# Computed Substitutions in an Antibody Fv Directed at ClpS

Target, the bacterial ATP-dependent Clp protease adapter protein ClpS: MPDDTPTQRQEDDTEFESELPTVVAPKVALVFHDDPETPADFVLHLLERFCGQDETRAREIVRRLADKGQAVAGEFNQAVGRIKLGQVQEAARGKYPFRATLEPLD

Starting design, an antibody Fv with each chain numbered sequentially: VH: QVQLQQSGAELVRPGTSVKVSCKASGYDITVYGIEWIKQRPGQGLEWIGVIYFDNGNTNYNEKFRVKATLTADKSSSTAYMQLSSLTSDDSAVYFCARSARPYWGQGTLVTVSA VL: DIVMTQAAPSVPVTPGESVSISCRSSKSLLDSFGITQLFWFLQRPGQSPQVLIYRASNRYSGVPDRFSGSGSGTAFTLRISRVEAEDVGVYYCMQNLQQPITFGSGTRLEIK

The two are predicted to dock like this:
């Protein structure tokens, strides 16, 4: 365990000494948004390839997305969430109007 | 192209059962459910329930829990609705529809007549 | 169960004019993501219903822009501008917030 405190330093927070589970990085939800053009199998691919979902969970998420218009694709710390958002947006760019966002978790 | 093809009209006697089919094509049937809806002449639409091909799970409108039994066969892409103990109140057009991204079948007329 | 009410059973219209069809729900149709789970369907004579508007205000693919949906909470309106003869039929609202899914009683659009 290197060094945790940094707290501010790994993200902004890294420091000196120390072990670090003392500052909890903010968590975010990666939220997928439904649209009529993006195929379900493409969304399954994004969930499995980038969001750490197995096939069963990915199908549940796709079903919820289609039924309700939005679904949580995964929960991450903020830095990882930004990476995942970038990955799914880039995979869809030029192909589909697919949209995802990061939302704060309480 | 999405299609939901329903079985043909039924003329049946009170006290019997009938089974209506709905064959789905043109989309990934393991993602979306099949909903069943009743329409009586001059009356509105009533939701009967939903079934999912991937696991056979169902949810029913409590009004229809005894009357209707929903089943699905993933290998033939066909959902079924069986109506039991038929009465004249069961005379209606019955639709299947894809959940979430609605696409409705053509309807099946069931007429219960002595 | 959420009750969906369409108070007008029919609305007469002259082709080329505009008409509004109202729908009310017994509880708010806003979900936890801030999406209103209200749908509008048209059933033409002898046909199955077809979707016009999803999630209160979004037109389905192929639906002309003279159809628009609005409203929030418990009160919703479908507006049809420049009504054409092909718009004749029964319009239903539907909620998908919770099961059982429920429909309004329908409003028939009739040409005067």
């Amino acid at each position: 365990m290197p060094d945790d405190t940094p707290t501010q330093r790994q993200e902004d927070d890294t420091e000196f000494e120390s072990e670090l589970p003392t500052v909890v990085a903010p968590k975010v939800a990666l939220v997928f948004h439904d649209d009529p053009e993006t195929p379900a199998d493409f969304v399954l691919h994004l969930l499995e390839r980038f969001c750490g979902q197995d096939e069963t969970r990915a199908r549940e998420i796709v079903r919820r997305l289609a039924d309700k218009g939005q679904a949580v694709a995964g929960e991450f710390n903020q830095a990882v969430g930004r990476i995942k958002l970038g990955q799914v947006q880039e995979a869809a760019r030029g192909k589909y109007p697919f949209r995802a966002t990061l939302e704060p978790l309480d | 192209q999405v299609q939901l093809q329903q079985s043909g009209a039924e003329l049946v006697r009170p006290g019997t059962s009938v089974k209506v089919s709905c064959k789905a094509s043109g989309y990934d049937i393991t993602v979306y459910g099949i909903e069943w809806i009743k329409q009586r002449p001059g009356q509105g639409l009533e939701w009967i329930g939903v079934i999912y091909f991937d696991n056979g799970n169902t949810n029913y409108n409590e009004k229809f829990r005894v009357k209707a039994t929903l089943t699905a066969d993933k290998s033939s892409s066909t959902a079924y609705m069986q109506l039991s103990s038929l009465t004249s109140d069961d005379s209606a057009v019955y639709f299947c529809a894809r959940s979430a991204r609605p696409y409705w079948g053509q309807g099946t007329l069931v007429t219960v007549s002595a | 169960d959420i009750v969906m009410t369409q108070a007008a059973p029919s609305v007469p219209v002259t082709p080329g004019e505009s008409v509004s069809i109202s729908c009310r729900s017994s509880k708010s149709l806003l979900d936890s993501f801030g999406i209103t789970q209200l749908f509008w369907f048209l059933q033409r004579p002898g046909q199955s219903p077809q979707v016009l508007i999803y999630r209160a205000s979004n037109r389905y693919s192929g639906v002309p822009d003279r159809f628009s949906g609005s409203g929030s909470g418990t009160a919703f309106t479908l507006r049809i501008s420049r009504v054409e003869a092909e718009d004749v039929g029964v319009y239903y609202c539907m909620q998908n917030l919770q099961q059982p899914i429920t429909f309004g009683s329908g409003t028939r659009l009739e040409i005067k």

Every structure and binding effect described here is a computational prediction; none has been measured in an experiment.

## 1. VH, R to N at position 101

The baseline is the best design so far, which at this point is the starting design. The substitution is R to N at position 101 of VH, in CDR-H3. In the baseline, R101 forms a salt bridge with target D34, and its side chain hydrogen-bonds to the backbone of target D35.

Predicted affinity falls plainly, and the baseline stays as it is. N101 makes no steady contact with the target, and the whole modelled pose shifts. A likely reason is that N, being uncharged, cannot replace the salt bridge to D34.

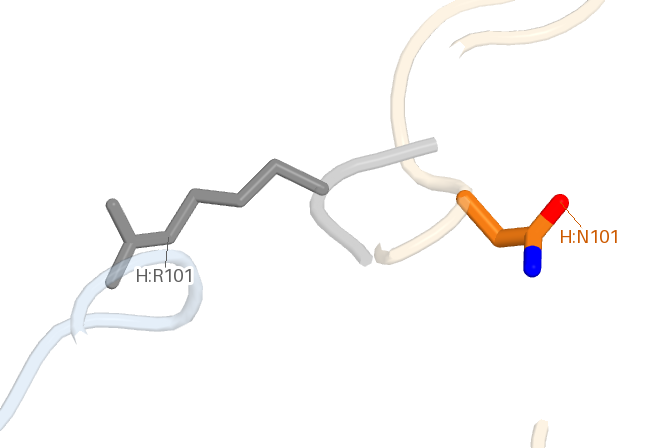
Close-up of R to N at position 101 of VH, with the old side chain gray and the new one orange; the old binder is laid onto the new pose, and no target residue (blue in these views) is close enough to be drawn. The close-ups each come from a single predicted structure, whose polar contacts are dashed; some don't hold up in repeat predictions, and the text doesn't count them.

## 2. VH, V to L at position 31

This trial changes V to L at position 31 of VH, in CDR-H1. V31 packs against target A40 and V62, while its backbone hydrogen-bonds to target R63.

The modelled interface is essentially unchanged in quality, so the baseline is kept. L31 still packs on A40 and now reaches R59 rather than V62, but its backbone bond to R63 is absent. Perhaps the larger side chain's new packing roughly offsets what is lost.

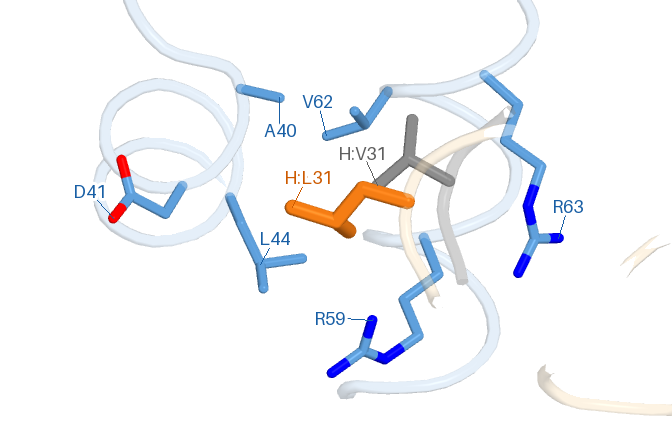
Close-up of V to L at position 31 of VH, with target residues A40, D41, L44, R59, V62 and R63.

## 3. VH, D to S at position 54

The substitution is D to S at position 54 of VH, in CDR-H2. D54 forms a salt bridge with R63, a positively charged residue on a target helix.

Predicted affinity falls sharply; the baseline does not move. The model finds no dependable pose for the variant, so there are no new contacts to compare. S is polar but uncharged, and the missing attraction to R63 probably contributes.

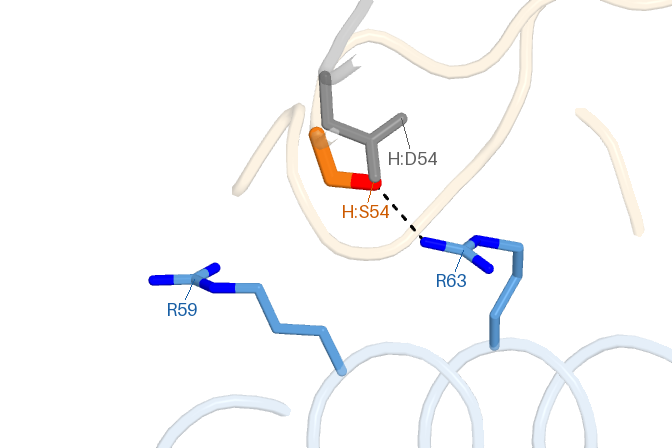
Close-up of D to S at position 54 of VH, with target residues R59 and R63.

## 4. VL, I to H at position 35 and Q to Y at position 37

Two substitutions in CDR-L1 arrive together: I to H at position 35 and Q to Y at position 37, both in VL. I35 packs on target G69 and Q70. Q37 lies against target K68, and its side chain hydrogen-bonds to the K68 backbone.

The modelled interface deteriorates severely, and the baseline remains. No reliable placement emerges for either new side chain. H is more polar than I, and Y is bulkier than Q; either change could disturb this contact, and the trial cannot separate them.

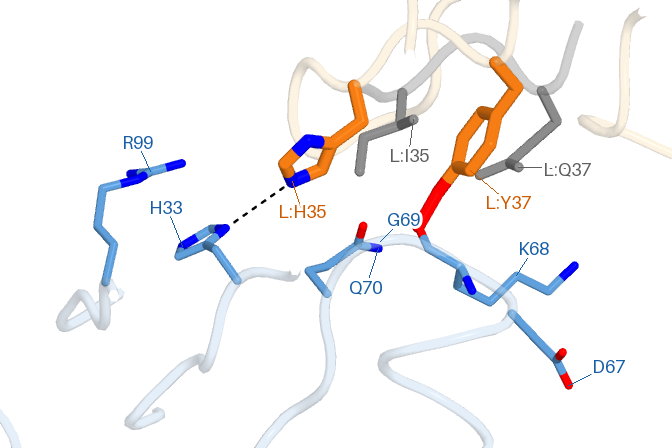
Close-up of I to H at position 35 and Q to Y at position 37 of VL, with target residues H33, D67, K68, G69, Q70 and R99.

## 5. VH, D to G at position 54

Position 54 of VH is changed here from D to G. As in trial 3, the residue being replaced holds a salt bridge with target R63.

There is a large drop in predicted affinity, and the baseline carries on unchanged. The variant has no trustworthy modelled pose. G has no side chain with which to meet R63, and since S also fails here, the results are consistent with a need for negative charge.

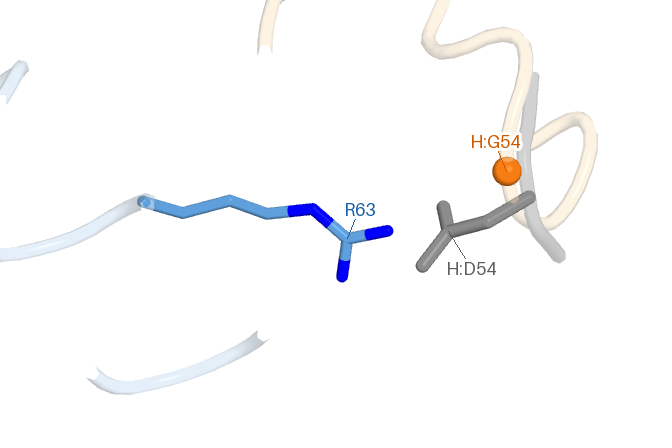
Close-up of D to G at position 54 of VH, with target residue R63.

## 6. VH, A to P at position 100

The substitution is A to P at position 100 of VH, in CDR-H3, next to R101. A100 packs on target A66 and D67.

Predicted affinity rises, and the P100 variant becomes the baseline. P100 packs on the same two residues, A66 and D67, so the listed contacts do not explain the gain. One possibility is that P, a conformationally restricted residue, helps hold the loop in a suitable shape.

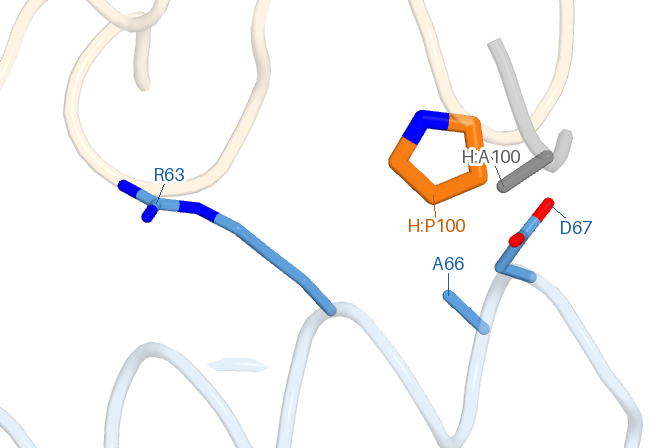
Close-up of A to P at position 100 of VH, with target residues R63, A66 and D67.

## 7. VL, D to S at position 31 and I to H at position 35

Two CDR-L1 residues of VL change: D to S at position 31 and I to H at position 35. D31 has only a marginal contact with target K68, while I35 packs on G69 and Q70.

The modelled interface deteriorates by a wide margin, leaving the baseline in place. Neither S31 nor H35 can be placed with confidence. H35 also features in the failed pair of trial 4, which makes the exchange of a hydrophobic side chain for a more polar one a reasonable suspect, though not a proven one.

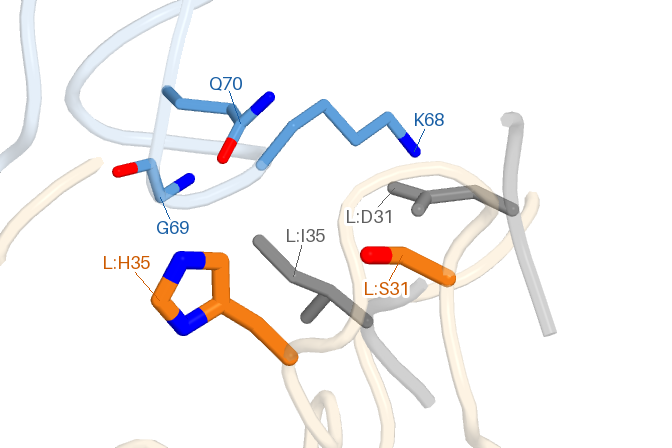
Close-up of D to S at position 31 and I to H at position 35 of VL, with target residues K68, G69 and Q70.

## 8. VL, R to V at position 55

This trial makes one substitution, R to V at position 55 of VL, in CDR-L2. R55 forms a salt bridge with target D34, hydrogen-bonds through its side chain to the backbone of A66, and packs on K68 and G69.

Predicted affinity drops steeply, and the variant is not carried forward. Its pose is too uncertain to yield contacts. V is uncharged and cannot hydrogen-bond through its side chain, so it probably cannot stand in for R at either D34 or A66.

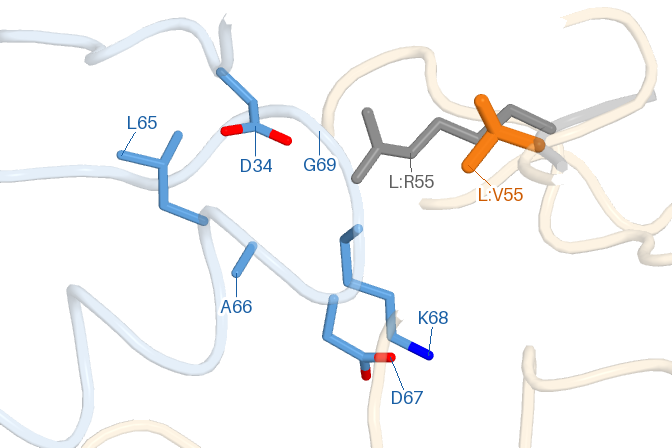
Close-up of R to V at position 55 of VL, the variant laid onto the earlier design's pose, with target residues D34, L65, A66, D67, K68 and G69.

## 9. VH, V to I at position 31, and VL, N to D at position 96

One substitution falls in each chain: V to I at position 31 of VH and N to D at position 96 of VL, in CDR-L3. V31 packs on target A40, with a backbone hydrogen bond to R63. N96 hydrogen-bonds to target D67 through its side chain and to K68 through its backbone.

The modelled interface deteriorates, and the baseline stands. I31 retains both of V31's contacts. D96 keeps the backbone bond to K68 but places a negative charge near the like-charged D67, while L97 of VL gains a backbone hydrogen bond to K68. Repulsion at D67 is the likelier cause, although the pair was not split.

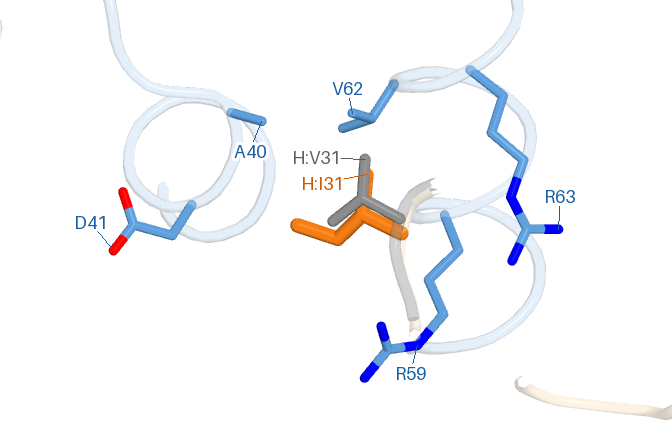
Close-up of V to I at position 31 of VH, with target residues A40, D41, R59, V62 and R63.

## 10. VL, R to L at position 55 and L to A at position 97

VL takes two substitutions, R to L at position 55 and L to A at position 97. R55 provides the D34 salt bridge, the hydrogen bond to the A66 backbone and packing on K68 and G69. L97, in CDR-L3, makes only slight contact with K68.

Predicted affinity falls heavily; the baseline is retained. The variant lacks a credible pose. L, like V in trial 8, has no charge to offer D34, which may account for much of the fall, but the part played by A97 is unknown.

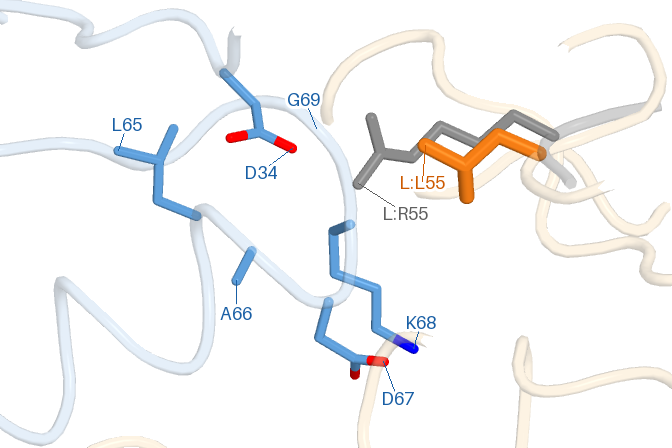
Close-up of R to L at position 55 of VL, the variant laid onto the earlier design's pose, with target residues D34, L65, A66, D67, K68 and G69.

## 11. VH, D to N at position 28

The substitution is D to N at position 28 of VH, in CDR-H1. D28 has no steady contact with the target.

Predicted affinity holds about level, so the baseline is not replaced. N28 forms a hydrogen bond to target D41, while nearby T30 of VH loses its hydrogen bond to R59. One polar contact appears to be traded for another.

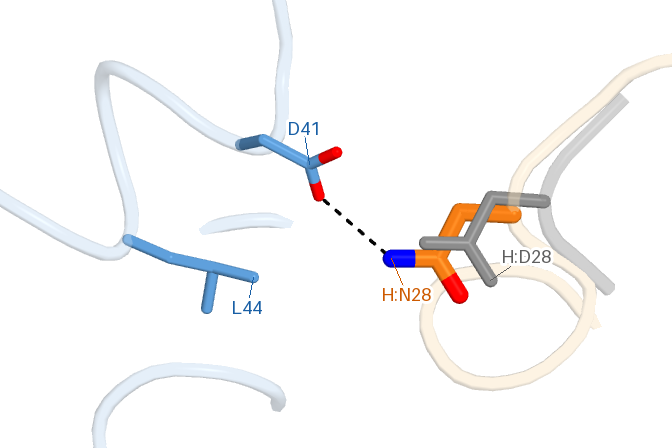
Close-up of D to N at position 28 of VH, with target residues D41 and L44.

## 12. VH, N to D at position 55

Position 55 of VH, in CDR-H2 beside D54, changes from N to D. N55 makes no steady contact with the target.

The modelled interface deteriorates drastically, and the baseline persists. No pose can be relied on. The contacts do not explain so large an effect; a second negative charge beside D54 might disturb the loop, but this is only a conjecture.

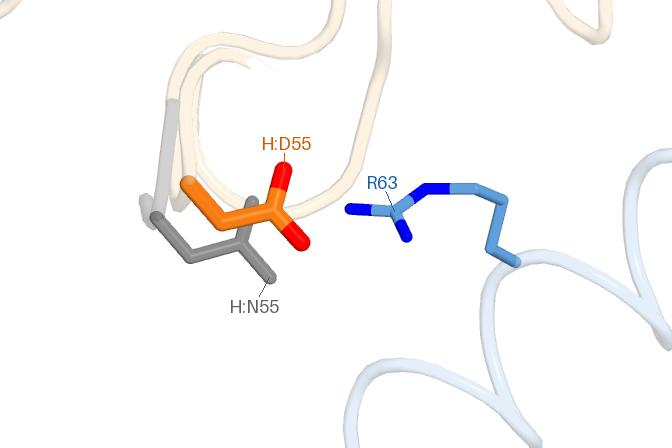
Close-up of N to D at position 55 of VH, with target residue R63.

## 13. VH, V to L at position 31, and VL, D to N at position 31

Both chains change at position 31: V to L in VH and D to N in VL. V31 of VH packs on target A40 and hydrogen-bonds through its backbone to R63. D31 of VL has only a marginal contact with K68.

The modelled interface improves, and this double variant becomes the baseline. L31 packs on A40, D41 and R59. N31 hydrogen-bonds through its side chain to the K68 backbone, and L97 of VL adds a backbone hydrogen bond to K68. In exchange, the VH backbone bonds to R63 from positions 30 and 31 disappear, as does the packing of VL F33 on target V31. Because V to L alone is neutral in trial 2, N31 may matter more, but that trial used an earlier baseline.

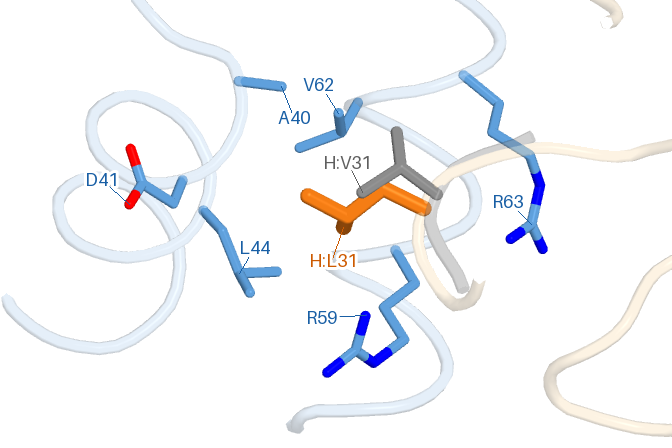
Close-up of V to L at position 31 of VH, with target residues A40, D41, L44, R59, V62 and R63.

## 14. VH, T to W at position 30, and VL, I to L at position 101

The substitutions are T to W at position 30 of VH, in CDR-H1, and I to L at position 101 of VL, in CDR-L3. T30 hydrogen-bonds to target R59 through both its backbone and its side chain. I101 has no steady target contact.

Predicted affinity rises, and the pair is carried forward as the baseline. W30 makes a backbone hydrogen bond to R63, and L101 still has no steady contact. Elsewhere, L31 of VH regains a backbone bond to R63, D54 of VH adds a salt bridge with R59, and F33 of VL packs on target V31. The extra charge pairing at R59 may help, but neither substitution can be credited alone.

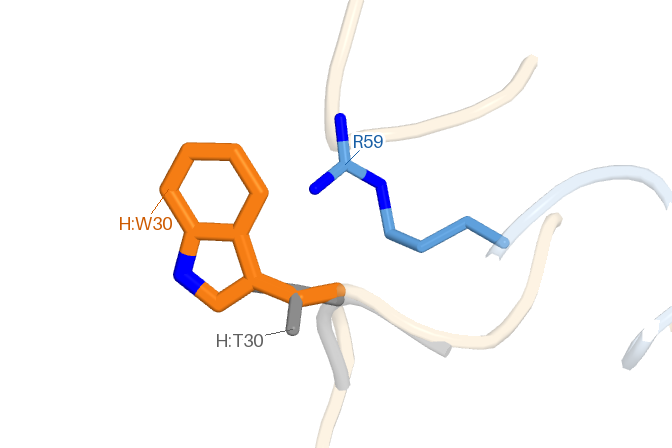
Close-up of T to W at position 30 of VH, with target residue R59.

## 15. VL, R to K at position 55 and L to F at position 97

Two VL positions change: R to K at 55 and L to F at 97. R55 packs on target D34 and G69, forms the salt bridge with D34 and hydrogen-bonds to the A66 backbone. L97 hydrogen-bonds to K68 through its own backbone.

Predicted affinity collapses, and the baseline is unaltered. Neither residue has a dependable modelled position. K keeps the positive charge of R but has fewer hydrogen-bonding groups, so charge alone may not be enough at position 55; the bulk of F97 is an equally open explanation.

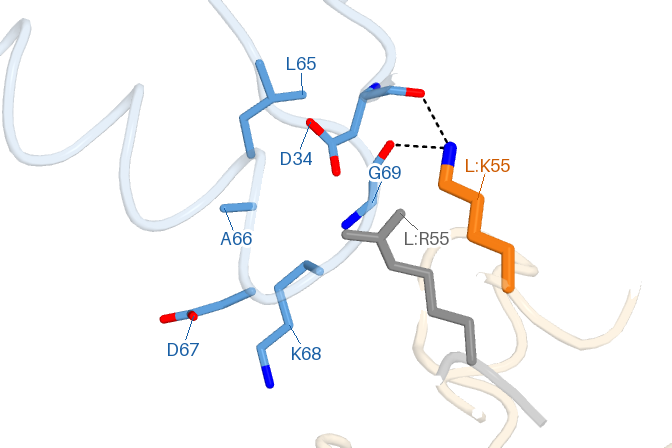
Close-up of R to K at position 55 of VL, with target residues D34, L65, A66, D67, K68 and G69.

## 16. VL, F to L at position 33 and R to H at position 55

The VL substitutions are F to L at position 33, in CDR-L1, and R to H at position 55. F33 packs on target V31, Q70 and A71. R55 holds the D34 salt bridge, the bond to the A66 backbone and packing on D34 and G69.

The modelled interface deteriorates greatly, and the baseline is kept. The prediction settles on no clear pose. L is not aromatic, and H is shorter than R and often uncharged; either loss could contribute, and the trial does not distinguish them.

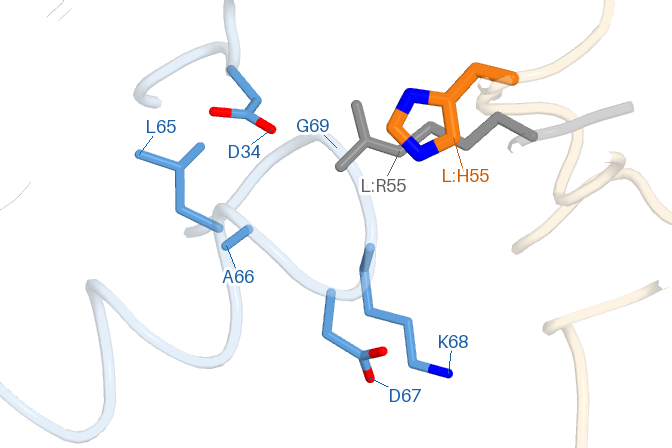
Close-up of R to H at position 55 of VL, with target residues D34, L65, A66, D67, K68 and G69.

## Final design

The overall best is the variant from trial 14, with W30, L31 and P100 in VH and N31 and L101 in VL. Its predicted affinity is far above that of the starting design, and its modelled interface is confident.

Final design: VH: QVQLQQSGAELVRPGTSVKVSCKASGYDIWLYGIEWIKQRPGQGLEWIGVIYFDNGNTNYNEKFRVKATLTADKSSSTAYMQLSSLTSDDSAVYFCARSPRPYWGQGTLVTVSA VL: DIVMTQAAPSVPVTPGESVSISCRSSKSLLNSFGITQLFWFLQRPGQSPQVLIYRASNRYSGVPDRFSGSGSGTAFTLRISRVEAEDVGVYYCMQNLQQPLTFGSGTRLEIK

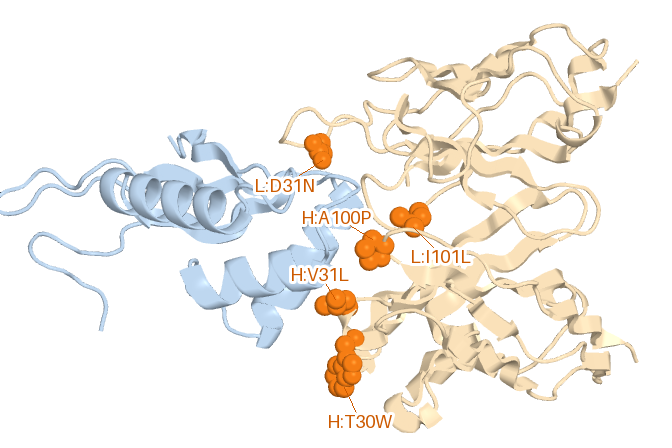
The whole final complex, with the target pale blue, the binder pale orange and the side chains that differ from the start shown as orange spheres.

## What this target wants from a binder

The predictions favor matching the target's charges. D at VH position 54 faces R63, and in the final design R59 too; S and G both fail there. R at VH position 101 pairs with D34, and N is a poor substitute. R at VL position 55 also serves D34 and bonds to the A66 backbone. V fails there on its own, while L, K and H fail only in pairs, so their individual effects are less certain.

Around K68, G69 and Q70, the predictions favor a snug VL surface: aromatic F at 33, hydrophobic I at 35, and polar Q at 37 and N at 31 to bond with the K68 backbone. H at 35 is best avoided, since both pairs containing it fail. N at 96 suits D67, where an added negative charge looks unfavorable.

In VH, P at 100 is favored over A, and a hydrophobic residue at 31 suits A40, with V and L nearly equivalent when tested alone. W at 30 appears only in a successful pair, so its own value is unproven. D at VH position 55 is to be avoided even though N55 touches nothing steadily: a residue without contacts is not always free to change.